Biochemist: The target is a DUF5818 domain-containing protein from Sphingomonas: MDNDLFPSERTVTGRLLRRHGAFILQCDGGGELELRLPRVPVDHVGKPVCIVGRMLAPGLMEAEGVRGA

The starting design is a nanobody: QVQLVESGGGLVQAGGSLRLSCAASGLTSSIYLMAWFRRAPGKEREFVAAILLDTGRTYYADSVKGRFTISRDHAKNTVSLQMNSLRPEDTAVYYCAAVRRGSYYDGHYKLGDTYWGQGTRVTVSA

A model of the two together, with the target as the first chain:
């Protein structure tokens, strides 16, 4: 088992979606991540993004930020 | 700034149950996720379960889903791990972790610290 859920930053890309008040990254490589974001990224919803952050749990990523891809 | 104390470990036969507890103390107001990890002999530490303290949402490793339940006591800053249908492969030291919210410094968002307990030993005999 990999132990990197907390210790290191990861960069992921995909399309940013909003579902029932949660933000979801539909990853370019497949699958989805639920995101915890420091700010509401209204200008990026529905668009390709690049996110740097850390995994907190399976399927859950805490983002440092969101930028356009 | 945050101390985590695990309890409830012990020896149990396969098929049995144990309940672990983790009490958080100190500067806990910005802790927003608590989790359990485990380290079996000769293996890397692995994720077991987590709970978001603001929503109550829970997450589980596939290997424990349906058998383990993480829960919180809102009044005590305590989380518990109910472990049912235990198997010998669940033998490990179980660690509580707590994650602090991040914050902005000089225009950049910085991730918060992670705190770890000292662990409680669980042994599941065949």
């Amino acid at each position: 088992m990999d132990n990197d859920l907390f210790p290191s930053e990861r960069t992921v890309t995909g399309r940013l979606l909003r579902r029932h008040g949660a933000f979801i990254l539909q990853c370019d490589g497949g699958g989805e991540l639920e995101l915890r974001l420091p700010r509401v990224p209204v200008d990026h919803v529905g668009k390709p993004v690049c996110i740097v952050g850390r995994m907190l749990a399976p399927g859950l990523m805490e983002a440092e930020g969101v930028r356009g891809a | 700034q945050v101390q985590l104390v695990e309890s409830g470990g012990g020896l149990v036969q396969a098929g049995g149950s144990l309940r672990l507890s983790c009490a958080a103390s100190g500067l806990t107001s910005s802790i927003y996720l608590m989790a359990w990890f485990r380290r079996a002999p000769g293996k890397e530490r692995e994720f077991v379960a987590a709970i978001l303290l603001d929503t109550g949402r829970t997450y589980y490793a596939d290997s424990v889903k349906g058998r383990f339940t993480i829960s919180r006591d809102h009044a005590k800053n305590t989380v518990s791990l109910q472990m049912n249908s235990l198997r010998p492969e669940d033998t490990a030291v179980y660690y509580c972790a707590a994650v602090r919210r991040g914050s902005y410094y000089d225009g950049h968002y910085k991730l918060g610290d992670t705190y770890w307990g000292q662990g409680t030993r669980v042994t599941v005999s065949a």

How does it sit?

Structural biologist: Every structure and outcome here is a model's prediction, plausible but unverified by measurement. The binder's CDR2 loop forms salt bridges with target E34 and R36, CDR1 lies against target L56, and CDR3 covers target P38, R39, R54, E62 and E64. Framework aromatics meet target L5 and F6.

Biochemist: The first step puts D to Q at position 54 and Y to R at position 59 into the binder. Upgrade or downgrade?

Structural biologist: A large predicted downgrade, with no reliable placement on the target. In CDR2, D54 pairs with target R36, while Y59 hydrogen-bonds to target E34 and rests on target A57 and L60. Losing either the charge or the ring could be responsible.

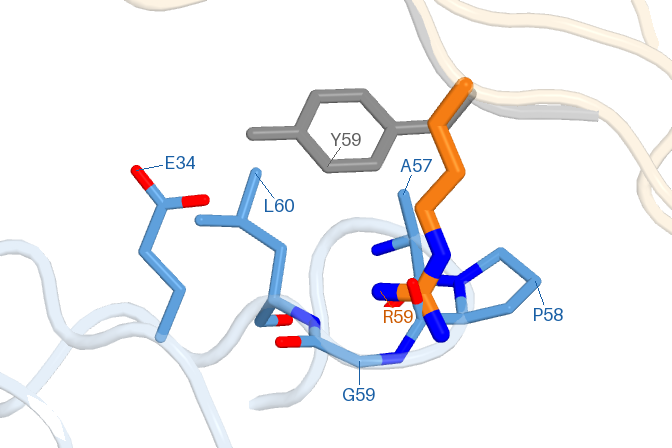
Y to R at position 59, overlaid on the earlier pose, with the old side chain gray, the new one orange and target residues, including E34, A57 and L60, blue. In every panel, a dashed line is a polar contact in that particular model; some don't hold up in repeat predictions, and the text doesn't count them.

Biochemist: With Y to H at position 104 and Y to P at position 109, should we expect improvement?

Structural biologist: No, expect a decline. Both CDR3 residues still touch target P38, but position 104 trades its hydrogen bond to target R39 for one to the P38 backbone, and proline loses the bond to target E62. Several contacts with target F6 also go.

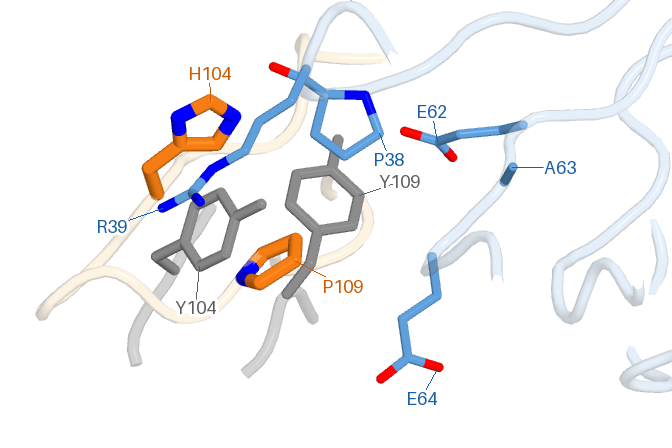
Y to H at position 104 and Y to P at position 109, near target P38, R39 and E62.

Biochemist: Does Y to E at position 104 weaken or strengthen the association?

Structural biologist: Neither, by prediction, so the working design is still the starting one. A salt bridge to target R39 replaces the tyrosine's packing and hydrogen bond, apparently an even exchange.

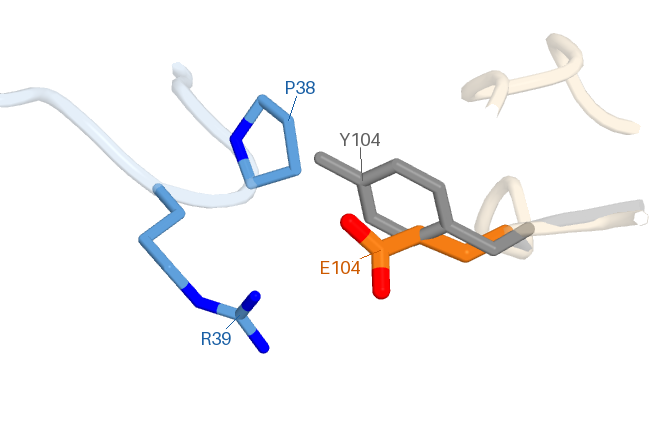
Y to E at position 104, beside target P38 and R39.

Biochemist: What happens to binding with G to Y at position 112?

Structural biologist: It is predicted to fall sharply, and no dependable pose emerges. This CDR3 glycine hydrogen-bonds through its backbone to target R54, an approach that may leave no room for a ring.

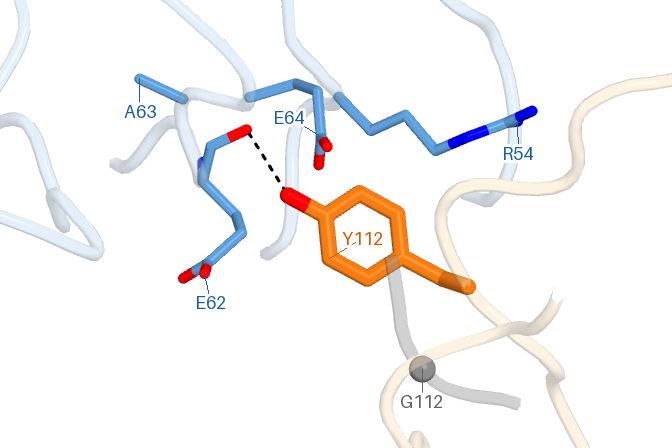
G to Y at position 112, near target R54, E62 and E64.

Biochemist: Is G to E at position 112 an upgrade or a downgrade?

Structural biologist: A large computed downgrade, again with uncertain placement. Glutamate could in principle pair with target R54, but glycine's small size or backbone freedom seems to matter more.

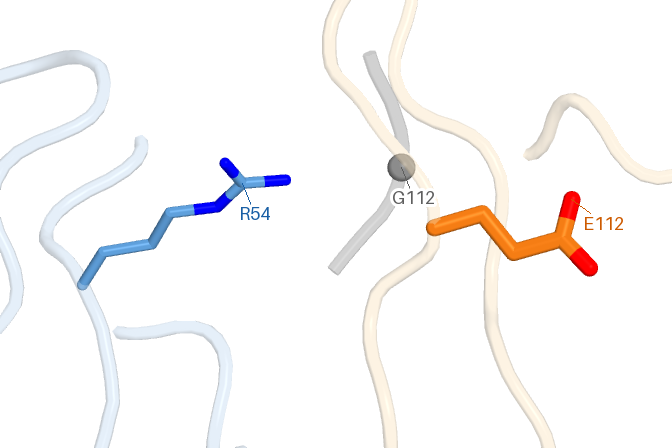
G to E at position 112, beside target R54.

Biochemist: Should L to V at position 52 with G to L at position 112 improve the binder?

Structural biologist: No, expect a steep decline, with no settled arrangement. Valine shortens a CDR2 side chain lying against target R36 and L60, though losing the glycine may be damaging enough by itself.

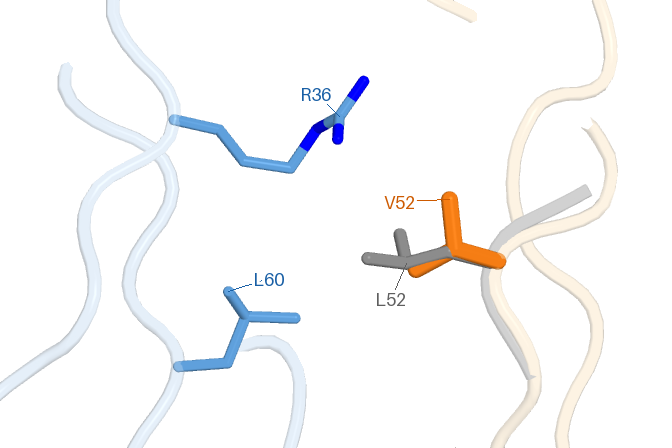
L to V at position 52, overlaid on the earlier pose near target R36 and L60.

Biochemist: Do Y to L at position 59 and R to G at position 100 weaken or strengthen the association?

Structural biologist: They weaken it greatly in the model, which cannot place the binder with confidence. Leucine lacks the hydroxyl that reaches target E34. Binder R100 only grazes target R54, but glycine there might loosen CDR3. Either edit could be at fault.

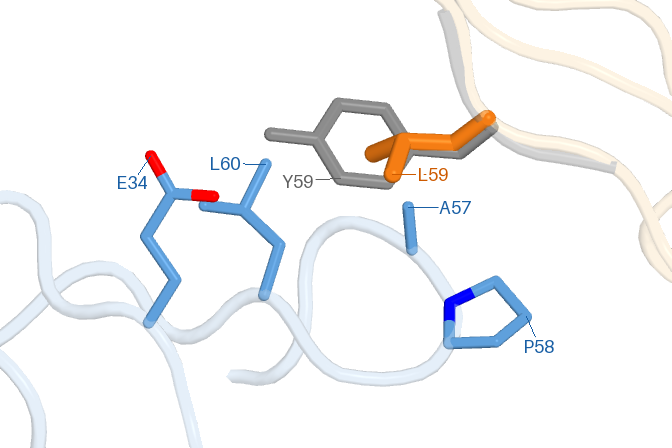
Y to L at position 59, overlaid on the earlier pose near target E34, A57 and L60.

Biochemist: What happens with R to Y at position 101 and G to K at position 112?

Structural biologist: Predicted binding drops steeply, and the pose is unresolved. Binder R101 has no lasting target contact, so suspicion falls on replacing the glycine, here with a positive charge near target R54.

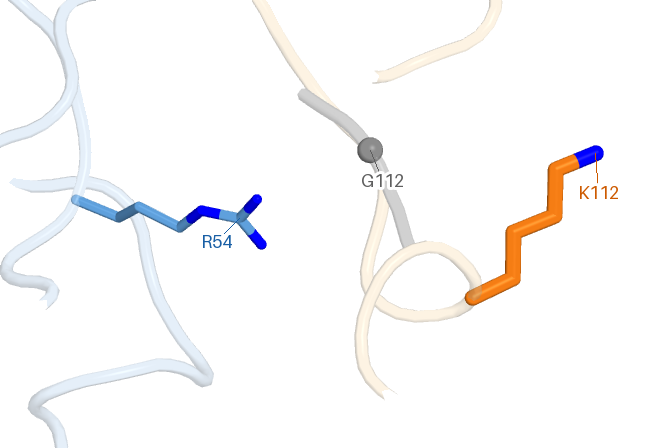
G to K at position 112, overlaid on the earlier pose beside target R54.

Biochemist: Is Y to I at position 109 an upgrade or a downgrade?

Structural biologist: A predicted downgrade. Isoleucine keeps the packing against target P38 and E64 but loses the hydrogen bond to target E62, suggesting that reaching this glutamate matters.

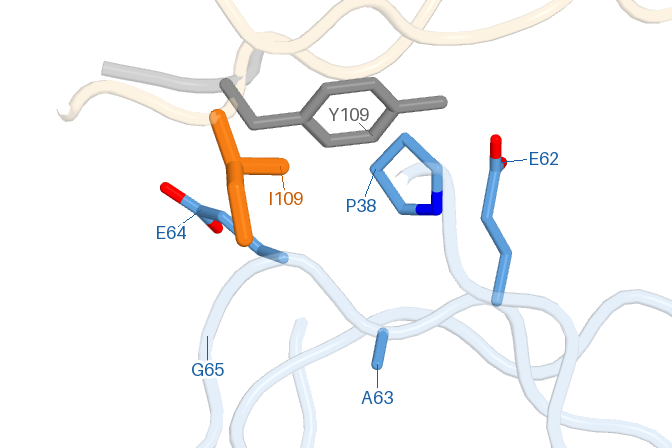
Y to I at position 109, near target P38, E62 and E64.

Biochemist: If we introduce R to Y at position 57 and G to N at position 102, should we expect improvement?

Structural biologist: No, expect a large decline, without a trustworthy pose. Tyrosine cannot keep CDR2's salt bridge to target E34, and asparagine may crowd CDR3 where glycine just brushes target E62. This step cannot separate the two.

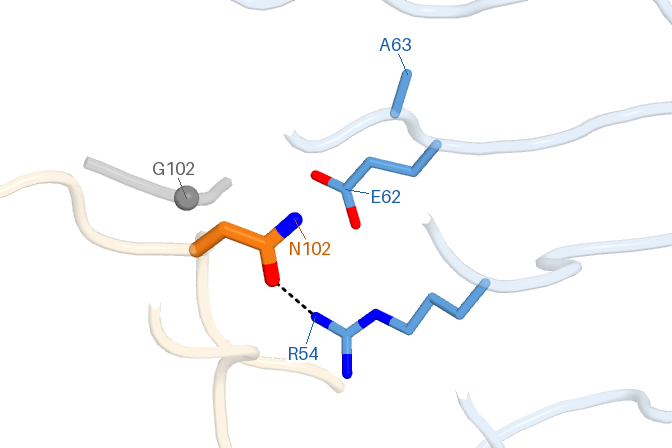
G to N at position 102, near target R54, E62 and A63.

Biochemist: Does D to E at position 113 weaken or strengthen the association?

Structural biologist: It strengthens the predicted association and enters the working design. Neither residue at this CDR3 position holds a steady target contact, so the effect looks indirect. Binder R45 gains a hydrogen bond to the backbone of target D4, and binder V99 meets target L5. Target F6 leaves binder V99, T114 and W116 for binder F47. The contacts don't explain why a longer acid does this.

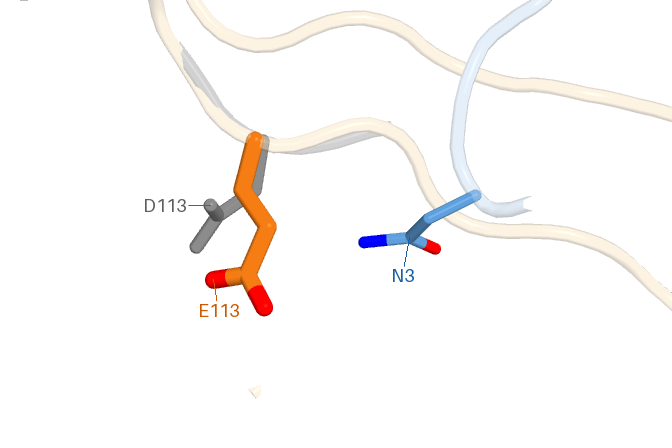
D to E at position 113, near target N3.

Biochemist: What happens to binding with Y to F at position 59?

Structural biologist: It is expected to stay put, and the edit is not kept. The ring still rests on target A57 and L60, so the lost hydrogen bond to target E34 seems dispensable.

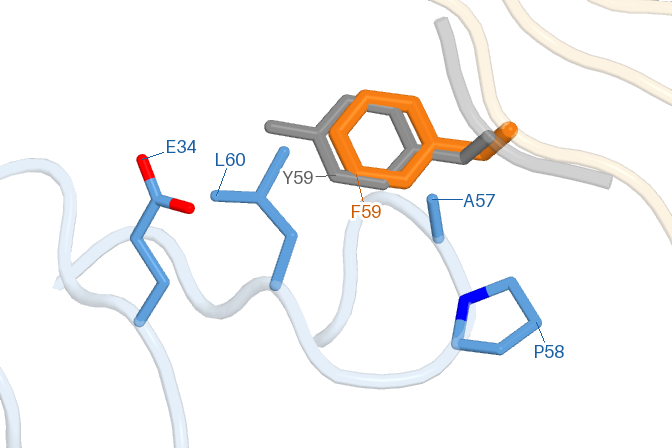
Y to F at position 59, near target E34, A57 and L60.

Biochemist: Take Y to G at position 109 with G to Y at position 112. Upgrade or downgrade?

Structural biologist: A large predicted downgrade, leaving the binder's position unclear. This strips away the ring lying on target P38 and repeats an edit beside target R54 that fares badly alone.

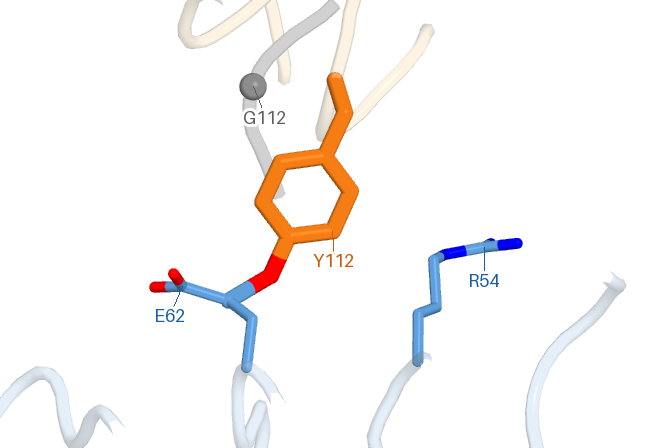
G to Y at position 112, near target R54 and E62.

Biochemist: Should we expect improvement from L to F at position 52 and Y to R at position 104?

Structural biologist: No, expect a large decline. Phenylalanine adds target L56 to its contacts, but arginine puts a positive charge next to target R39. The pose shifts, and binder R45 loses its bond to target D4. Repulsion, extra bulk or both may be responsible.

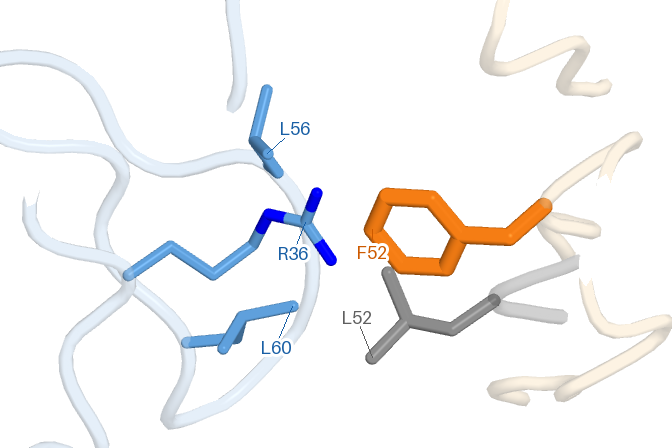
L to F at position 52, near target R36, L56 and L60.

Biochemist: Do Y to M at position 32 and L to Y at position 111 weaken or strengthen the association?

Structural biologist: They strengthen it in the model, and both join the working design. In CDR3, Y111 keeps leucine's contacts, extends to target E9 and G53, and hydrogen-bonds to target E9 and E64. A hydroxyl-bearing ring plausibly suits that acidic patch. In CDR1, M32 lies against target L56 and E62, giving up the hydrogen bond to E62 and contact with target R36. Binder Y104 also moves its hydrogen bond from target R39 to the backbone of target E64. Neither edit can take the credit alone.

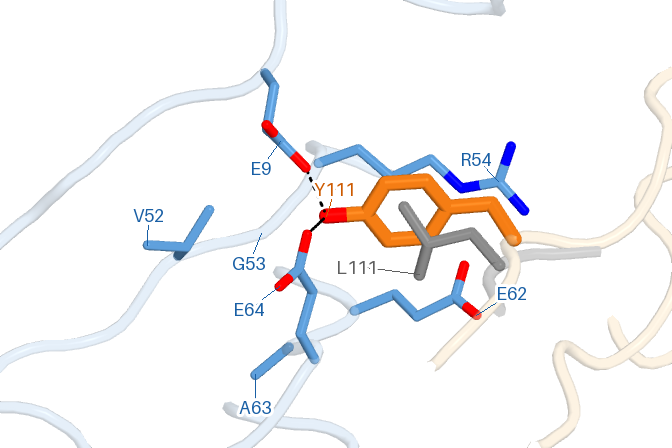
L to Y at position 111, near target E9, R54, E62 and E64.

Biochemist: What happens with Y to W at position 109 and Y to P at position 111?

Structural biologist: Predicted binding holds about level, so both tyrosines stay. Tryptophan keeps the packing on target P38, E62 and E64, while proline touches only target R54. The tyrosines' hydrogen bonds vanish, but new backbone bonds from binder R100 and G102 to target R54 and E62 may compensate.

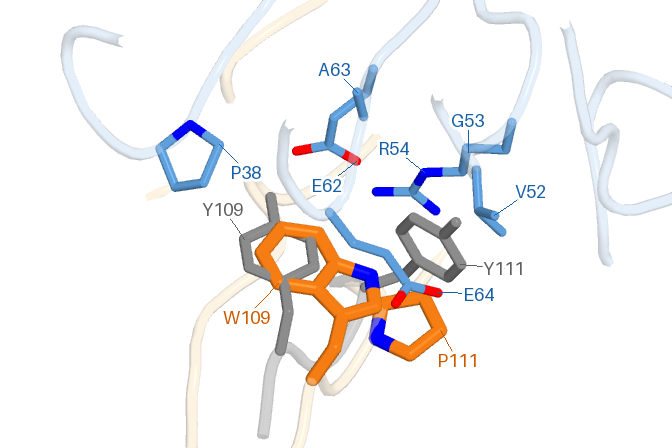
Y to W at position 109 and Y to P at position 111, near target P38, R54, E62 and E64.

Biochemist: Is S to N at position 30 with Y to F at position 59 an upgrade or a downgrade?

Structural biologist: A predicted upgrade, and both are carried forward. Position 30, in CDR1, has no stable target contact before or after, and binder F59 keeps the ring packing without the bond to target E34. Binder T114 gains a backbone bond to target N3, while binder Y104 loses its bond to target E64. The phenylalanine edit alone is neutral in an earlier working design, and the contacts don't clearly explain this gain.

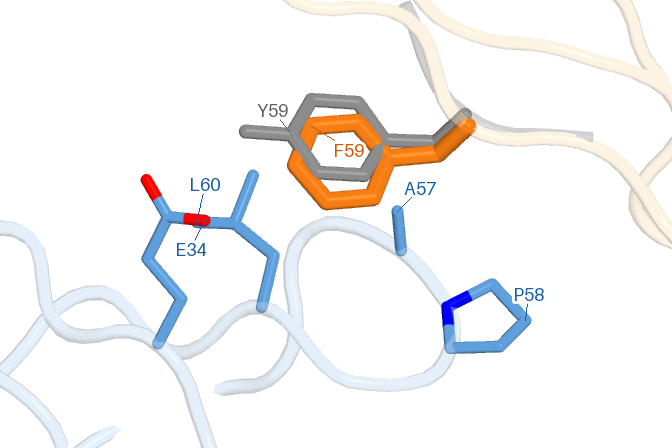
Y to F at position 59, beside target E34, A57, P58 and L60.

Biochemist: In this working design, should G to E at position 112 bring improvement?

Structural biologist: No, expect a large decline. The backbone bond to target R54 disappears, and glutamate finds no steady partner. Binder Y109 and Y111 also lose their hydrogen bonds to target E62 and E9 respectively, suggesting that the disturbance spreads along the loop.

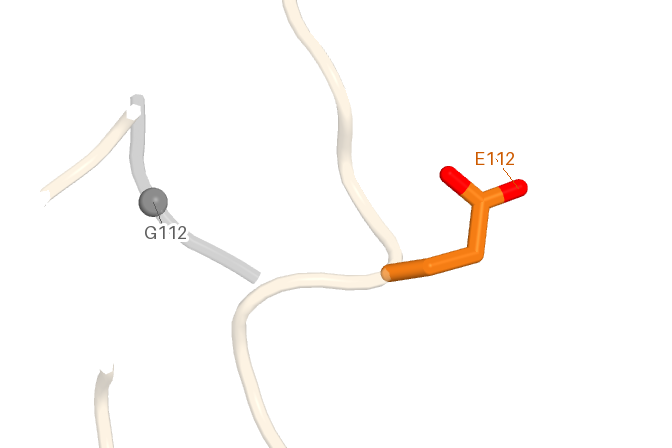
G to E at position 112, with the old binder overlaid on the new pose and no target residue close enough to draw.

Biochemist: Do M to F at position 32 and L to Y at position 33 weaken or strengthen the association?

Structural biologist: They are predicted to weaken it. Binder F32 swaps target E62 for R36, and binder Y33 gains target F6, L60 and a hydrogen bond to the backbone of target L56. Yet binder F47, L52 and V99 lose their respective contacts with target F6, R36 and L5, so the larger CDR1 rings may displace useful packing.

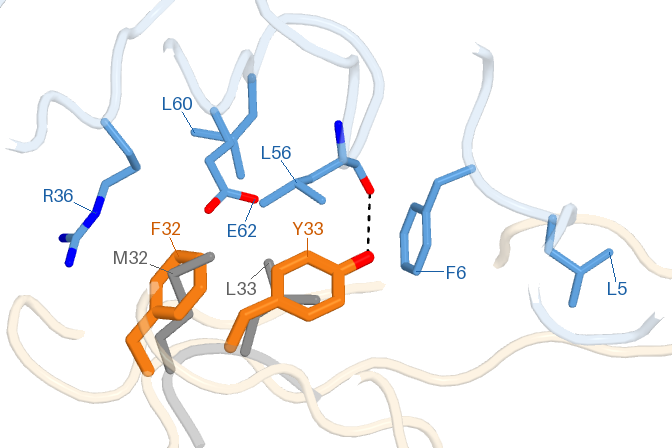
M to F at position 32 and L to Y at position 33, near target F6, R36, L56 and L60.

Biochemist: Which design comes out best overall?

Structural biologist: The one carrying S to N at position 30, Y to M at position 32, Y to F at position 59, L to Y at position 111 and D to E at position 113. It is predicted to bind far better than the start, with a confidently modelled interface.

Its sequence is: QVQLVESGGGLVQAGGSLRLSCAASGLTSNIMLMAWFRRAPGKEREFVAAILLDTGRTFYADSVKGRFTISRDHAKNTVSLQMNSLRPEDTAVYYCAAVRRGSYYDGHYKYGETYWGQGTRVTVSA

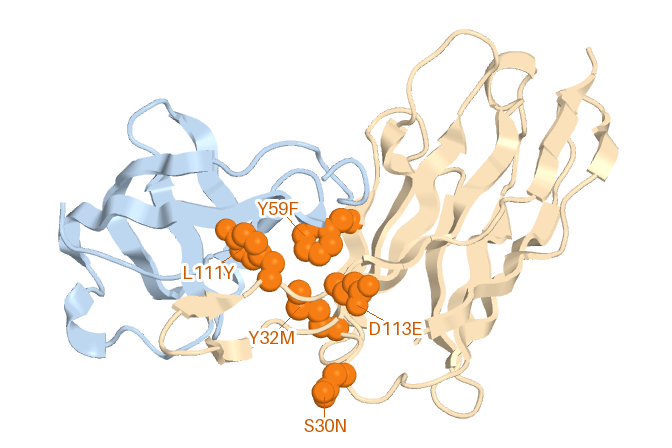
The whole final complex, with the target pale blue, the binder pale orange and side chains that differ from the start as orange spheres.

Biochemist: So what does this target want from a binder?

Structural biologist: The predictions most clearly favor glycine at binder position 112, with its backbone bonded to target R54. Nearby, they favor an aromatic at 109 that reaches target P38, E62 and E64. Tyrosine at 111, facing target E9 and E64, does well together with methionine at 32, although proline at 111 is tolerated alongside tryptophan at 109. Glutamate at 113 seems to help indirectly, and position 104 accepts tyrosine or glutamate opposite target R39.

In CDR2, the favored design keeps D54 and R57 paired with target R36 and E34, leucine at 52, and an aromatic ring at 59 over target A57 and L60, with the hydroxyl optional. Binder F37, F47, V99 and W116 provide a hydrophobic surface for target L5 and F6.

The predictions argue against replacing the glycine at 112 or losing the ring at 109. Removing the CDR2 charges, putting a positive charge beside target R39, and adding bulk at binder positions 32, 33 and 52 also look unfavorable, though that evidence comes only from paired edits.